# Fitting a nanobody to dynein light chain

How can a nanobody cover an oily surface while accommodating the charged groups that interrupt it? This site on an Alveolata dynein light chain mixes aromatic and aliphatic side chains, drawn from helix and strand, with glutamate, lysine and histidine. All structures and outcomes here are computed rather than measured.

Target sequence: MFAKRGRFECQGVISLFKNERRSFCEVAQFIKKEFDKAFQGAWHVFVGKHFGAWVTYEAHKLVYFHIGQAGFLIYKHG

Starting nanobody: QVQLVESGGGSVQAGGSLRLSCAASGKTSSIAIMGWFRQAPGKEREGVAALFVRSGVAYYADSVKGRFTVSLDNAKNTVYLQMNSLKPEDTALYYCAAVAVLRDSSGRQSPDEYWGQGTQVTVSA

Backbone model:
């Protein structure tokens, strides 16, 4: 059991008025929760301007796209 | 299993507006994300906007924020990109894209990408 229990949570900072409003972590959490609910299974989401990722070749299909400079990596595993 | 057809492109002068449409057909209930991408000559394709279909939450590139709005008409399975205050640098071939979660050949659900053929937007100075 390597992973930390309870998974980290974004600081649920719908704080104050931030015009773009959501941190990348909040966006990732939102996407994951909606995908888990809508499509069942364990979904994983990375959102950020600069990240590297290395996943196994047996991982199920994934999508990766950018909107502006923000990258969105979404895939099902488990 | 999902088909996307863009329309609404054309030529307009700077400061003008256009509305692009992307009609989805096939297994449209499986679509989770609809997005707009563009590619100008000699440049890499860039994402402009994405809409998370079930929540209606949208995310925009900084270069278009405040000028472009993505929206969805659920009854028509059509996503729109309203483009206001257009600039010459918005000139590009605009593609609609979707992420749909469908069963693969092994019966497992997994995300797949679907793309339209694109619609040209030309903004003259």
């Amino acid at each position: 059991m390597f992973a930390k229990r309870g998974r980290f949570e974004c600081q649920g900072v719908i704080s104050l008025f931030k015009n773009e409003r959501r941190s990348f972590c909040e966006v990732a959490q939102f996407i994951k929760k909606e995908f888990d609910k809508a499509f069942q299974g364990a979904w994983h989401v990375f959102v950020g301007k600069h990240f590297g990722a290395w996943v196994t070749y047996e991982a199920h299909k994934l999508v990766y796209f950018h909107i502006g400079q923000a990258g969105f990596l979404i895939y099902k595993h488990g | 299993q999902v088909q996307l057809v863009e329309s609404g492109g054309g030529s307009v002068q700077a400061g003008g507006s256009l509305r692009l449409s992307c009609a989805a057909s096939g297994k449209t209930s499986s679509i989770a994300i609809m997005g707009w991408f563009r590619q100008a000559p000699g440049k890499e394709r860039e994402g402009v906007a994405a809409l998370f279909v079930r929540s209606g939450v949208a995310y925009y590139a900084d270069s278009v924020k405040g000028r472009f709005t993505v929206s969805l008409d659920n009854a028509k399975n059509t996503v729109y990109l309203q483009m206001n205050s257009l600039k010459p640098e918005d000139t590009a071939l605009y593609y609609c894209a979707a992420v749909a979660v469908l069963r693969d050949s092994s019966g497992r659900q997994s995300p797949d990408e679907y793309w339209g053929q694109g619609t040209q937007v030309t903004v003259s100075a």

Each step mutates the incumbent, the best design so far, and is judged against it. Mutations are always in the binder, whose variable loops are CDR1, CDR2 and CDR3.

## Step 1: V101L and R108Q

Problem: In CDR3, V101 rests against target F39 and W43, while binder R108 has no lasting partner. What happens with V101L and R108Q together?

Solution: Predicted affinity rises, and both mutations are kept. L101 adds target F35 to its aromatic neighbours, and Q108 grazes target K61 and K76. Elsewhere, binder D62 gains a salt bridge to target K49, though binder P111 loses target W43. Leucine may fill the aromatic patch more fully, but the two mutations' contributions cannot be separated.

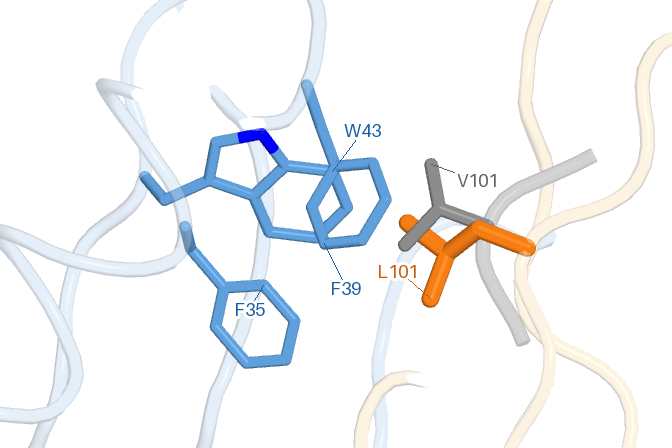
V101L is shown with target F35, F39 and W43, with the old side chain gray, the new one orange and target residues blue. Throughout, dashed lines are the polar contacts of just the one model drawn; the description keeps to bonds found in a majority of the models.

## Step 2: P111L

Problem: CDR3 residue P111 lies against target strand residues K61 and V63. How does P111L fare?

Solution: It is predicted to bind better and becomes the incumbent. L111 keeps those partners, adds target F35, W43 and L62, and forms a backbone-to-backbone hydrogen bond with target H60. Leucine probably helps both by reaching farther among hydrophobic groups and by supplying the backbone NH that proline lacks.

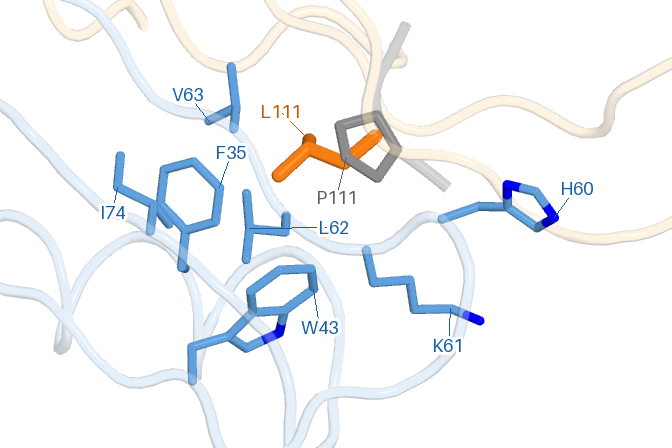
P111L appears among target F35, W43, H60, K61, L62, V63 and I74.

## Step 3: S30V and L111F

Problem: S30 in CDR1 only brushes target F39, while binder L111 sits among target F35, W43 and K61 through V63. What do S30V and L111F do?

Solution: The modelled interaction gets weaker, so neither is kept. F111 retains leucine's partners, but V30 makes no steady contact, and binder F37, Q108 and E113 lose target I67, H60 and V63, respectively. The larger ring may nudge its surroundings out of place, although S30V could also be responsible.

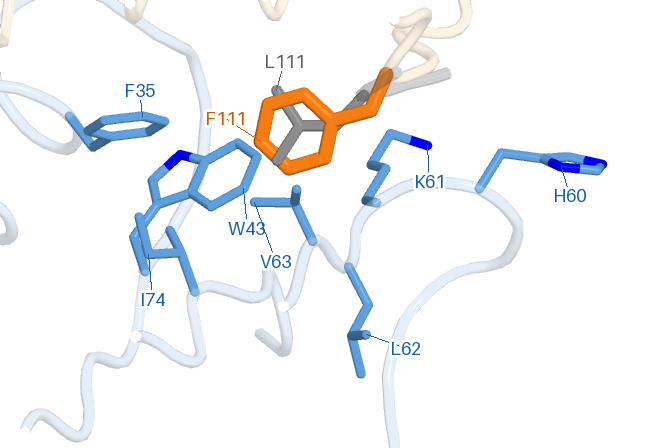
L111F is drawn with target F35, W43, H60 through V63, and I74.

## Step 4: F52L

Problem: In CDR2, F52 meets target helix residues F30 and I31. What follows from F52L?

Solution: This is a predicted gain, and it is carried forward. L52 holds both partners and also touches target E34, which gains a hydrogen bond to the backbone of binder V53. The smaller side chain plausibly lets the loop settle against the helix while still covering its oily face.

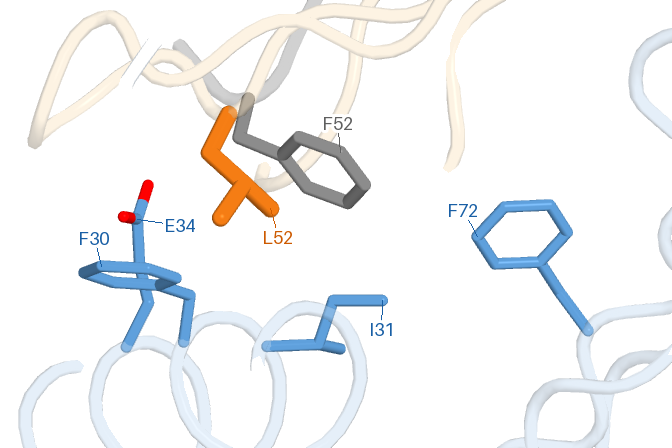
F52L is shown beside target F30, I31, E34 and F72.

## Step 5: V57Q

Problem: CDR2 residue V57 leans on target F30. How does the polar replacement V57Q compare?

Solution: Predicted affinity falls, and valine stays. Q57 still touches target F30, but the hydrogen bond from binder V53's backbone to target E34 disappears. An amide is costly to remove from water and probably suits this aromatic neighbour less well than a hydrocarbon does.

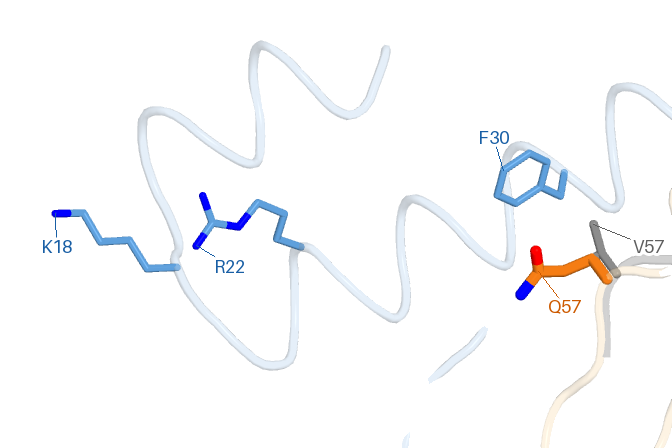
V57Q is pictured with target K18, R22 and F30.

## Step 6: S110G

Problem: S110 in CDR3 makes only glancing contact with target H60. What is the effect of S110G?

Solution: The mutation is predicted to diminish binding and is dropped. G110 still grazes target H60, and binder V99 and Q109 even gain contact with target V63 and K61, respectively. The contacts do not explain the result; glycine may make the loop more flexible and costlier to order.

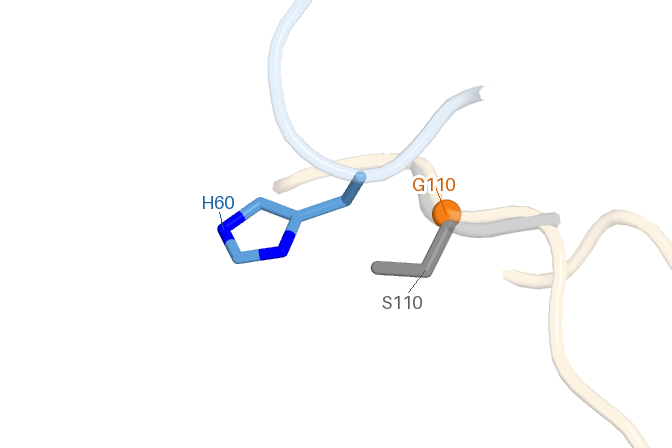
S110G appears next to target H60.

## Step 7: L111G

Problem: Binder L111 touches target F35, W43 and K61 through V63, with a backbone hydrogen bond to target H60. What does L111G do?

Solution: It brings a large predicted loss, and the incumbent stands. G111 retains only a faint touch on target H60. Over in CDR2, the backbones of V53 and R54 also lose their hydrogen bonds to target E34. The leucine side chain therefore seems to be an anchor that helps seat the wider interface.

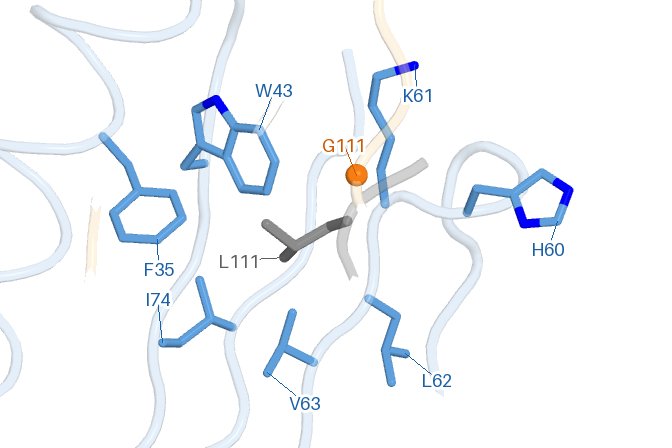
L111G is shown with target F35, W43, H60 through V63, and I74.

## Step 8: A50M

Problem: A50 in CDR2 contacts target I67. How does the longer side chain of A50M fare?

Solution: Predicted binding is about the same, so alanine remains. M50 reaches target F65 and F72 as well as I67, while target V63 trades contact with binder E113 for binder V99. There appears to be room here, but the cost of immobilizing methionine may offset the extra burial.

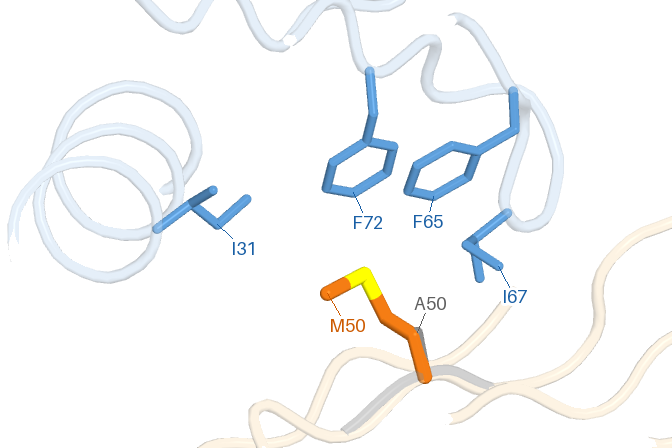
A50M is drawn among target I31, F65, I67 and F72.

## Step 9: L101I

Problem: Binder L101 now lies against target F39, W43 and K61. What happens when L101I swaps it for its isomer?

Solution: The variant is predicted to bind far worse and is discarded. I101 touches target F35, F39 and W43 but not K61. Binder L111 loses target F35, and binder Q108 loses target H60. Isoleucine branches right beside the backbone, and bulk there may disturb how the rest of CDR3 fits.

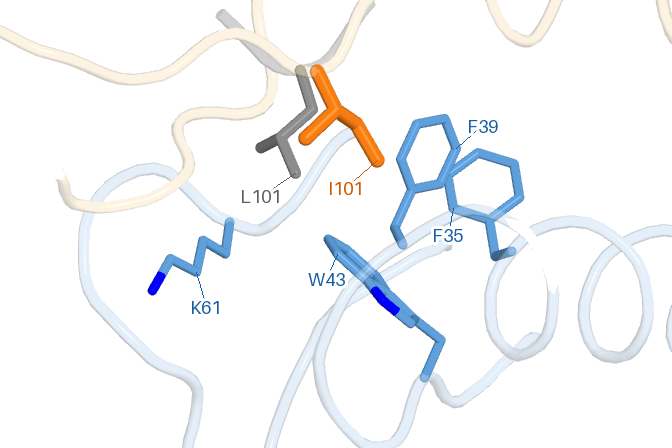
L101I is pictured with target F35, F39, W43 and K61.

## Step 10: V99A

Problem: CDR3 residue V99 skims target F35, V63 and F65. What comes of V99A?

Solution: The result is a predicted loss, so valine is retained. A99 has no persistent target contact, and binder Q108 again parts from target H60. Despite its light contacts, valine may fill useful space or brace the loop.

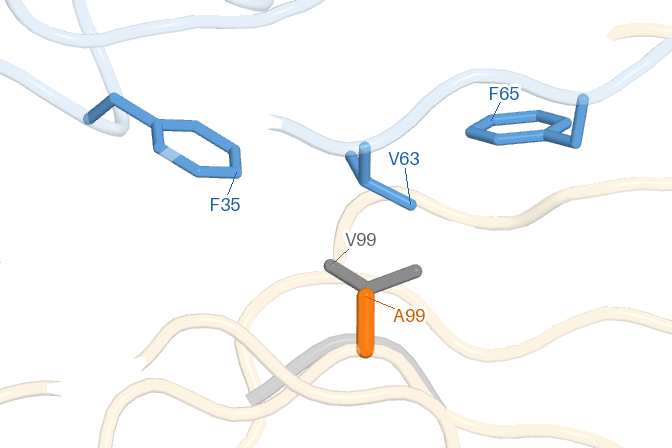
V99A appears with target F35, V63 and F65.

## Step 11: V57I, L101Y and E113I

Problem: Binder V57 touches target F30, binder L101 meets target F39, W43 and K61, and E113 in CDR3 rests on target V63. How do V57I, L101Y and E113I fare together?

Solution: They are predicted to boost binding, and all three join the incumbent. I57 and Y101 keep their predecessors' partners, while I113 covers target F65 as well as V63. Binder L111 now reaches target I74, though binder I33 loses target F65 and binder V53 loses its bond to target E34. Replacing a charge with hydrocarbon beside nonpolar strand residues is a plausible benefit, but no mutation is tested alone.

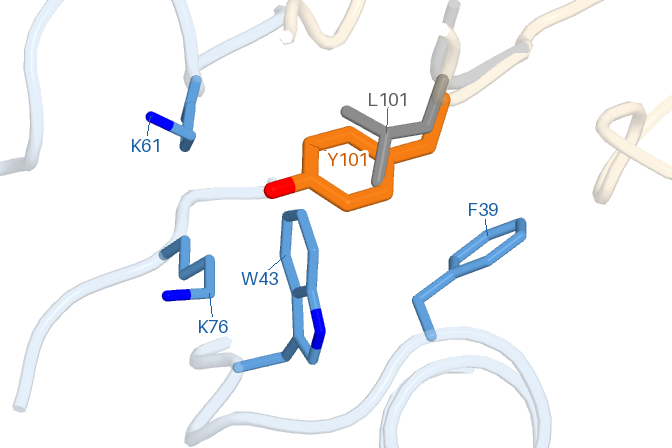
L101Y is shown beside target F39, W43, K61 and K76.

## Step 12: L52M, S55G and Y59I

Problem: In CDR2, L52 contacts target F30, I31 and E34; S55 hydrogen-bonds to target E34; and Y59 spans target F24, V27, I67, A70 and F72. What results from L52M, S55G and Y59I?

Solution: Predicted affinity is essentially unchanged, and the incumbent stays. M52 keeps leucine's partners, G55 gives up the bonds to target E34, and I59 loses target F24 and A70. Binder D62 loses its salt bridge, while binder I57 gains target R22. The contacts do not explain the even result, and opposing effects may be cancelling.

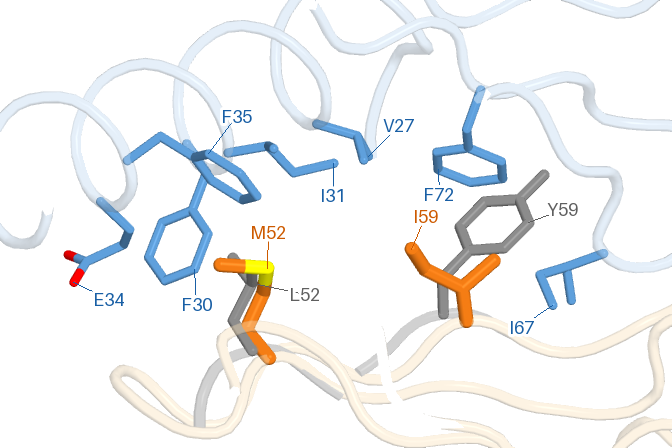
Y59I and L52M are drawn with target V27, F30, I31, E34, F35, I67 and F72.

## Step 13: Q108R, Q109P and L111P

Problem: In CDR3, Q108 touches target H60, Q109 touches target K61, and L111 nestles among target F35, W43, K61 through V63, and I74. What do Q108R, Q109P and L111P produce?

Solution: The modelled interaction gets much weaker, and none is kept. R108 hydrogen-bonds to target H60, but P109 only brushes the surface. P111 loses target F35, L62 and I74, along with the backbone bond to target H60. Undoing step 2 is a likely cause, though the other mutations may contribute.

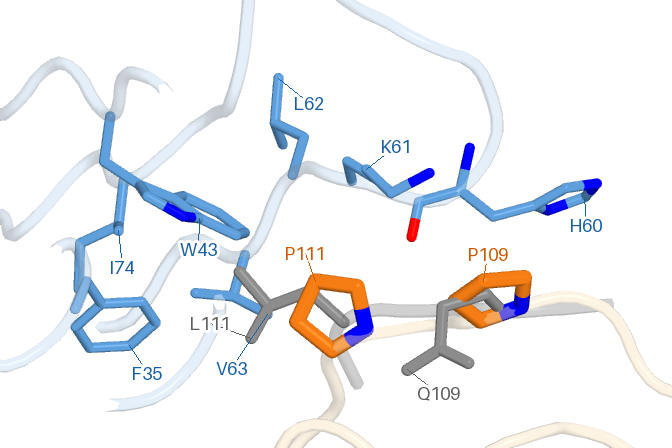
L111P and Q109P appear with target F35, W43, H60 through V63, and I74.

## Step 14: D112Y

Problem: D112 in CDR3 has just a light contact with target V63. How does D112Y compare?

Solution: Predicted affinity falls sharply, so aspartate stays. Y112 finds no steady partner and the nanobody shifts on the target, with binder Q108, Q109 and L111 losing target H60, K61 and I74, respectively. Aspartate may support the loop's shape, or tyrosine may be too bulky for the previous arrangement.

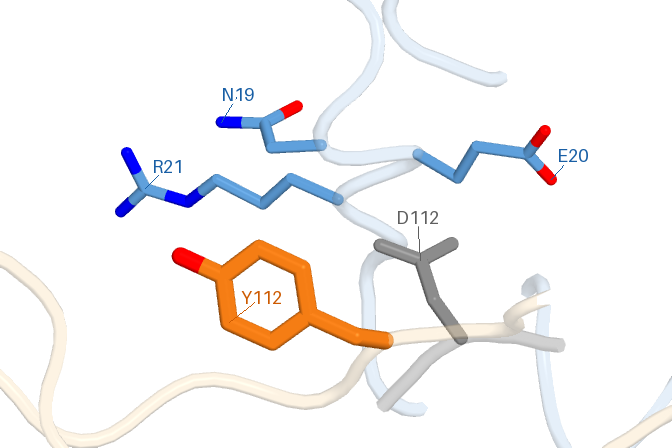
D112Y is shown with target N19, E20 and R21, with the old binder laid onto the new pose.

## Step 15: S55D and Y101P

Problem: Binder S55 hydrogen-bonds to target E34 through both backbone and side chain, and binder Y101 contacts target F39, W43 and K61. What follows from S55D and Y101P?

Solution: The pair is predicted to diminish binding greatly and is set aside. D55 puts a negative charge near target E34, and P101 holds only target F39. Charge repulsion and lost aromatic packing probably both matter, in unknown proportions.

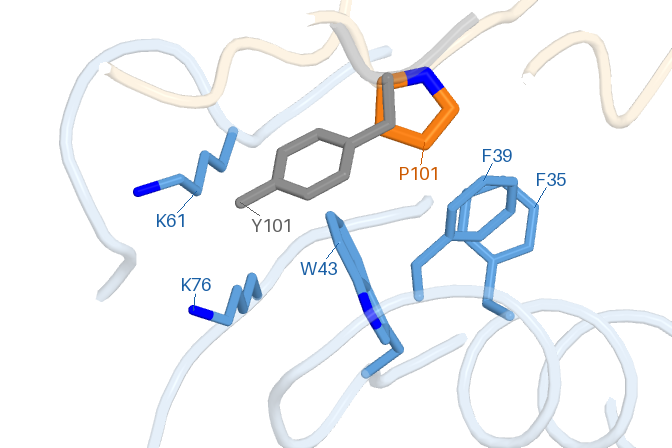
Y101P is pictured with target F35, F39, W43, K61 and K76.

## Step 16: R54W

Problem: CDR2 residue R54 lies along target E34 and hydrogen-bonds to it through the backbone. What does R54W do?

Solution: A large predicted loss follows, and arginine remains. W54 touches target E34, A38 and F39 but lacks the backbone bond. Binder Q109 and L111 also lose target K61 and L62, respectively. The added nonpolar contact apparently cannot replace a hydrogen bond and a positive charge near the glutamate.

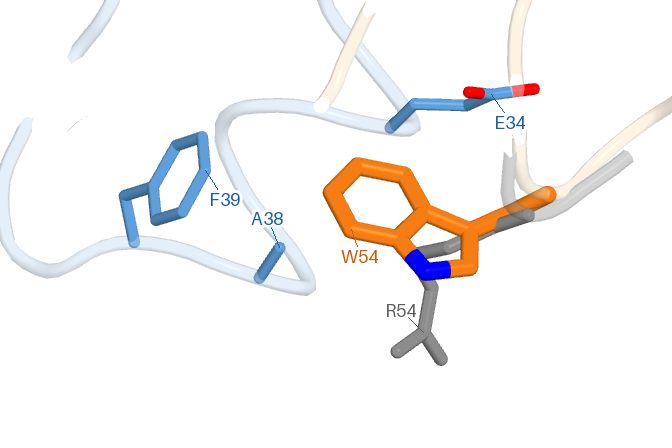
R54W appears beside target E34, A38 and F39.

## The resulting design

The best design is the incumbent from step 11, carrying F52L, V57I, V101Y, R108Q, P111L and E113I relative to the start. It is predicted to bind far better than the starting nanobody, and its interface is modelled with confidence.

Final sequence: QVQLVESGGGSVQAGGSLRLSCAASGKTSSIAIMGWFRQAPGKEREGVAALLVRSGIAYYADSVKGRFTVSLDNAKNTVYLQMNSLKPEDTALYYCAAVAYLRDSSGQQSLDIYWGQGTQVTVSA

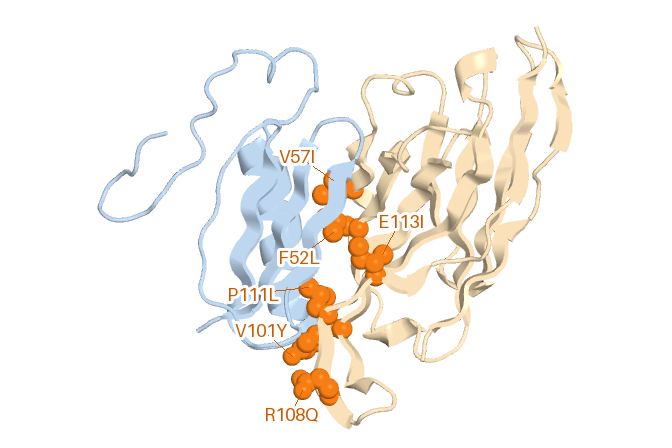
The whole final complex shows the target in pale blue and the binder in pale orange, with side chains that differ from the start as orange spheres.

## What this target wants

The predictions favor a hydrophobic CDR3 anchored by leucine at 111, with its side chain against target F35 and W43 and its backbone bonded to target H60. Leucine or tyrosine at binder 101 suits the patch around target F39, and isoleucine at binder 113 covers target V63 and F65, although these choices arrived alongside other mutations. Binder V99, S110 and D112 are worth retaining despite their faint contacts.

In CDR2, the predictions favor aliphatic side chains at 52 and 57 against target F30, with binder R54 and S55 offering hydrogen bonds to target E34. Binder Y59 and framework F37 cover the nonpolar surface around target I67, while framework G47 pairs with the backbone of target H66 and G68.

The predictions disfavor glycine or proline at binder 111, isoleucine at 101, glutamine at 57, tryptophan at 54 and tyrosine at 112. Phenylalanine at 111, proline at 101 and aspartate at 55 are also suspect, though seen only in combinations. Across this site, a side chain's shape and its effect on the loop appear to matter more than hydrophobic bulk alone.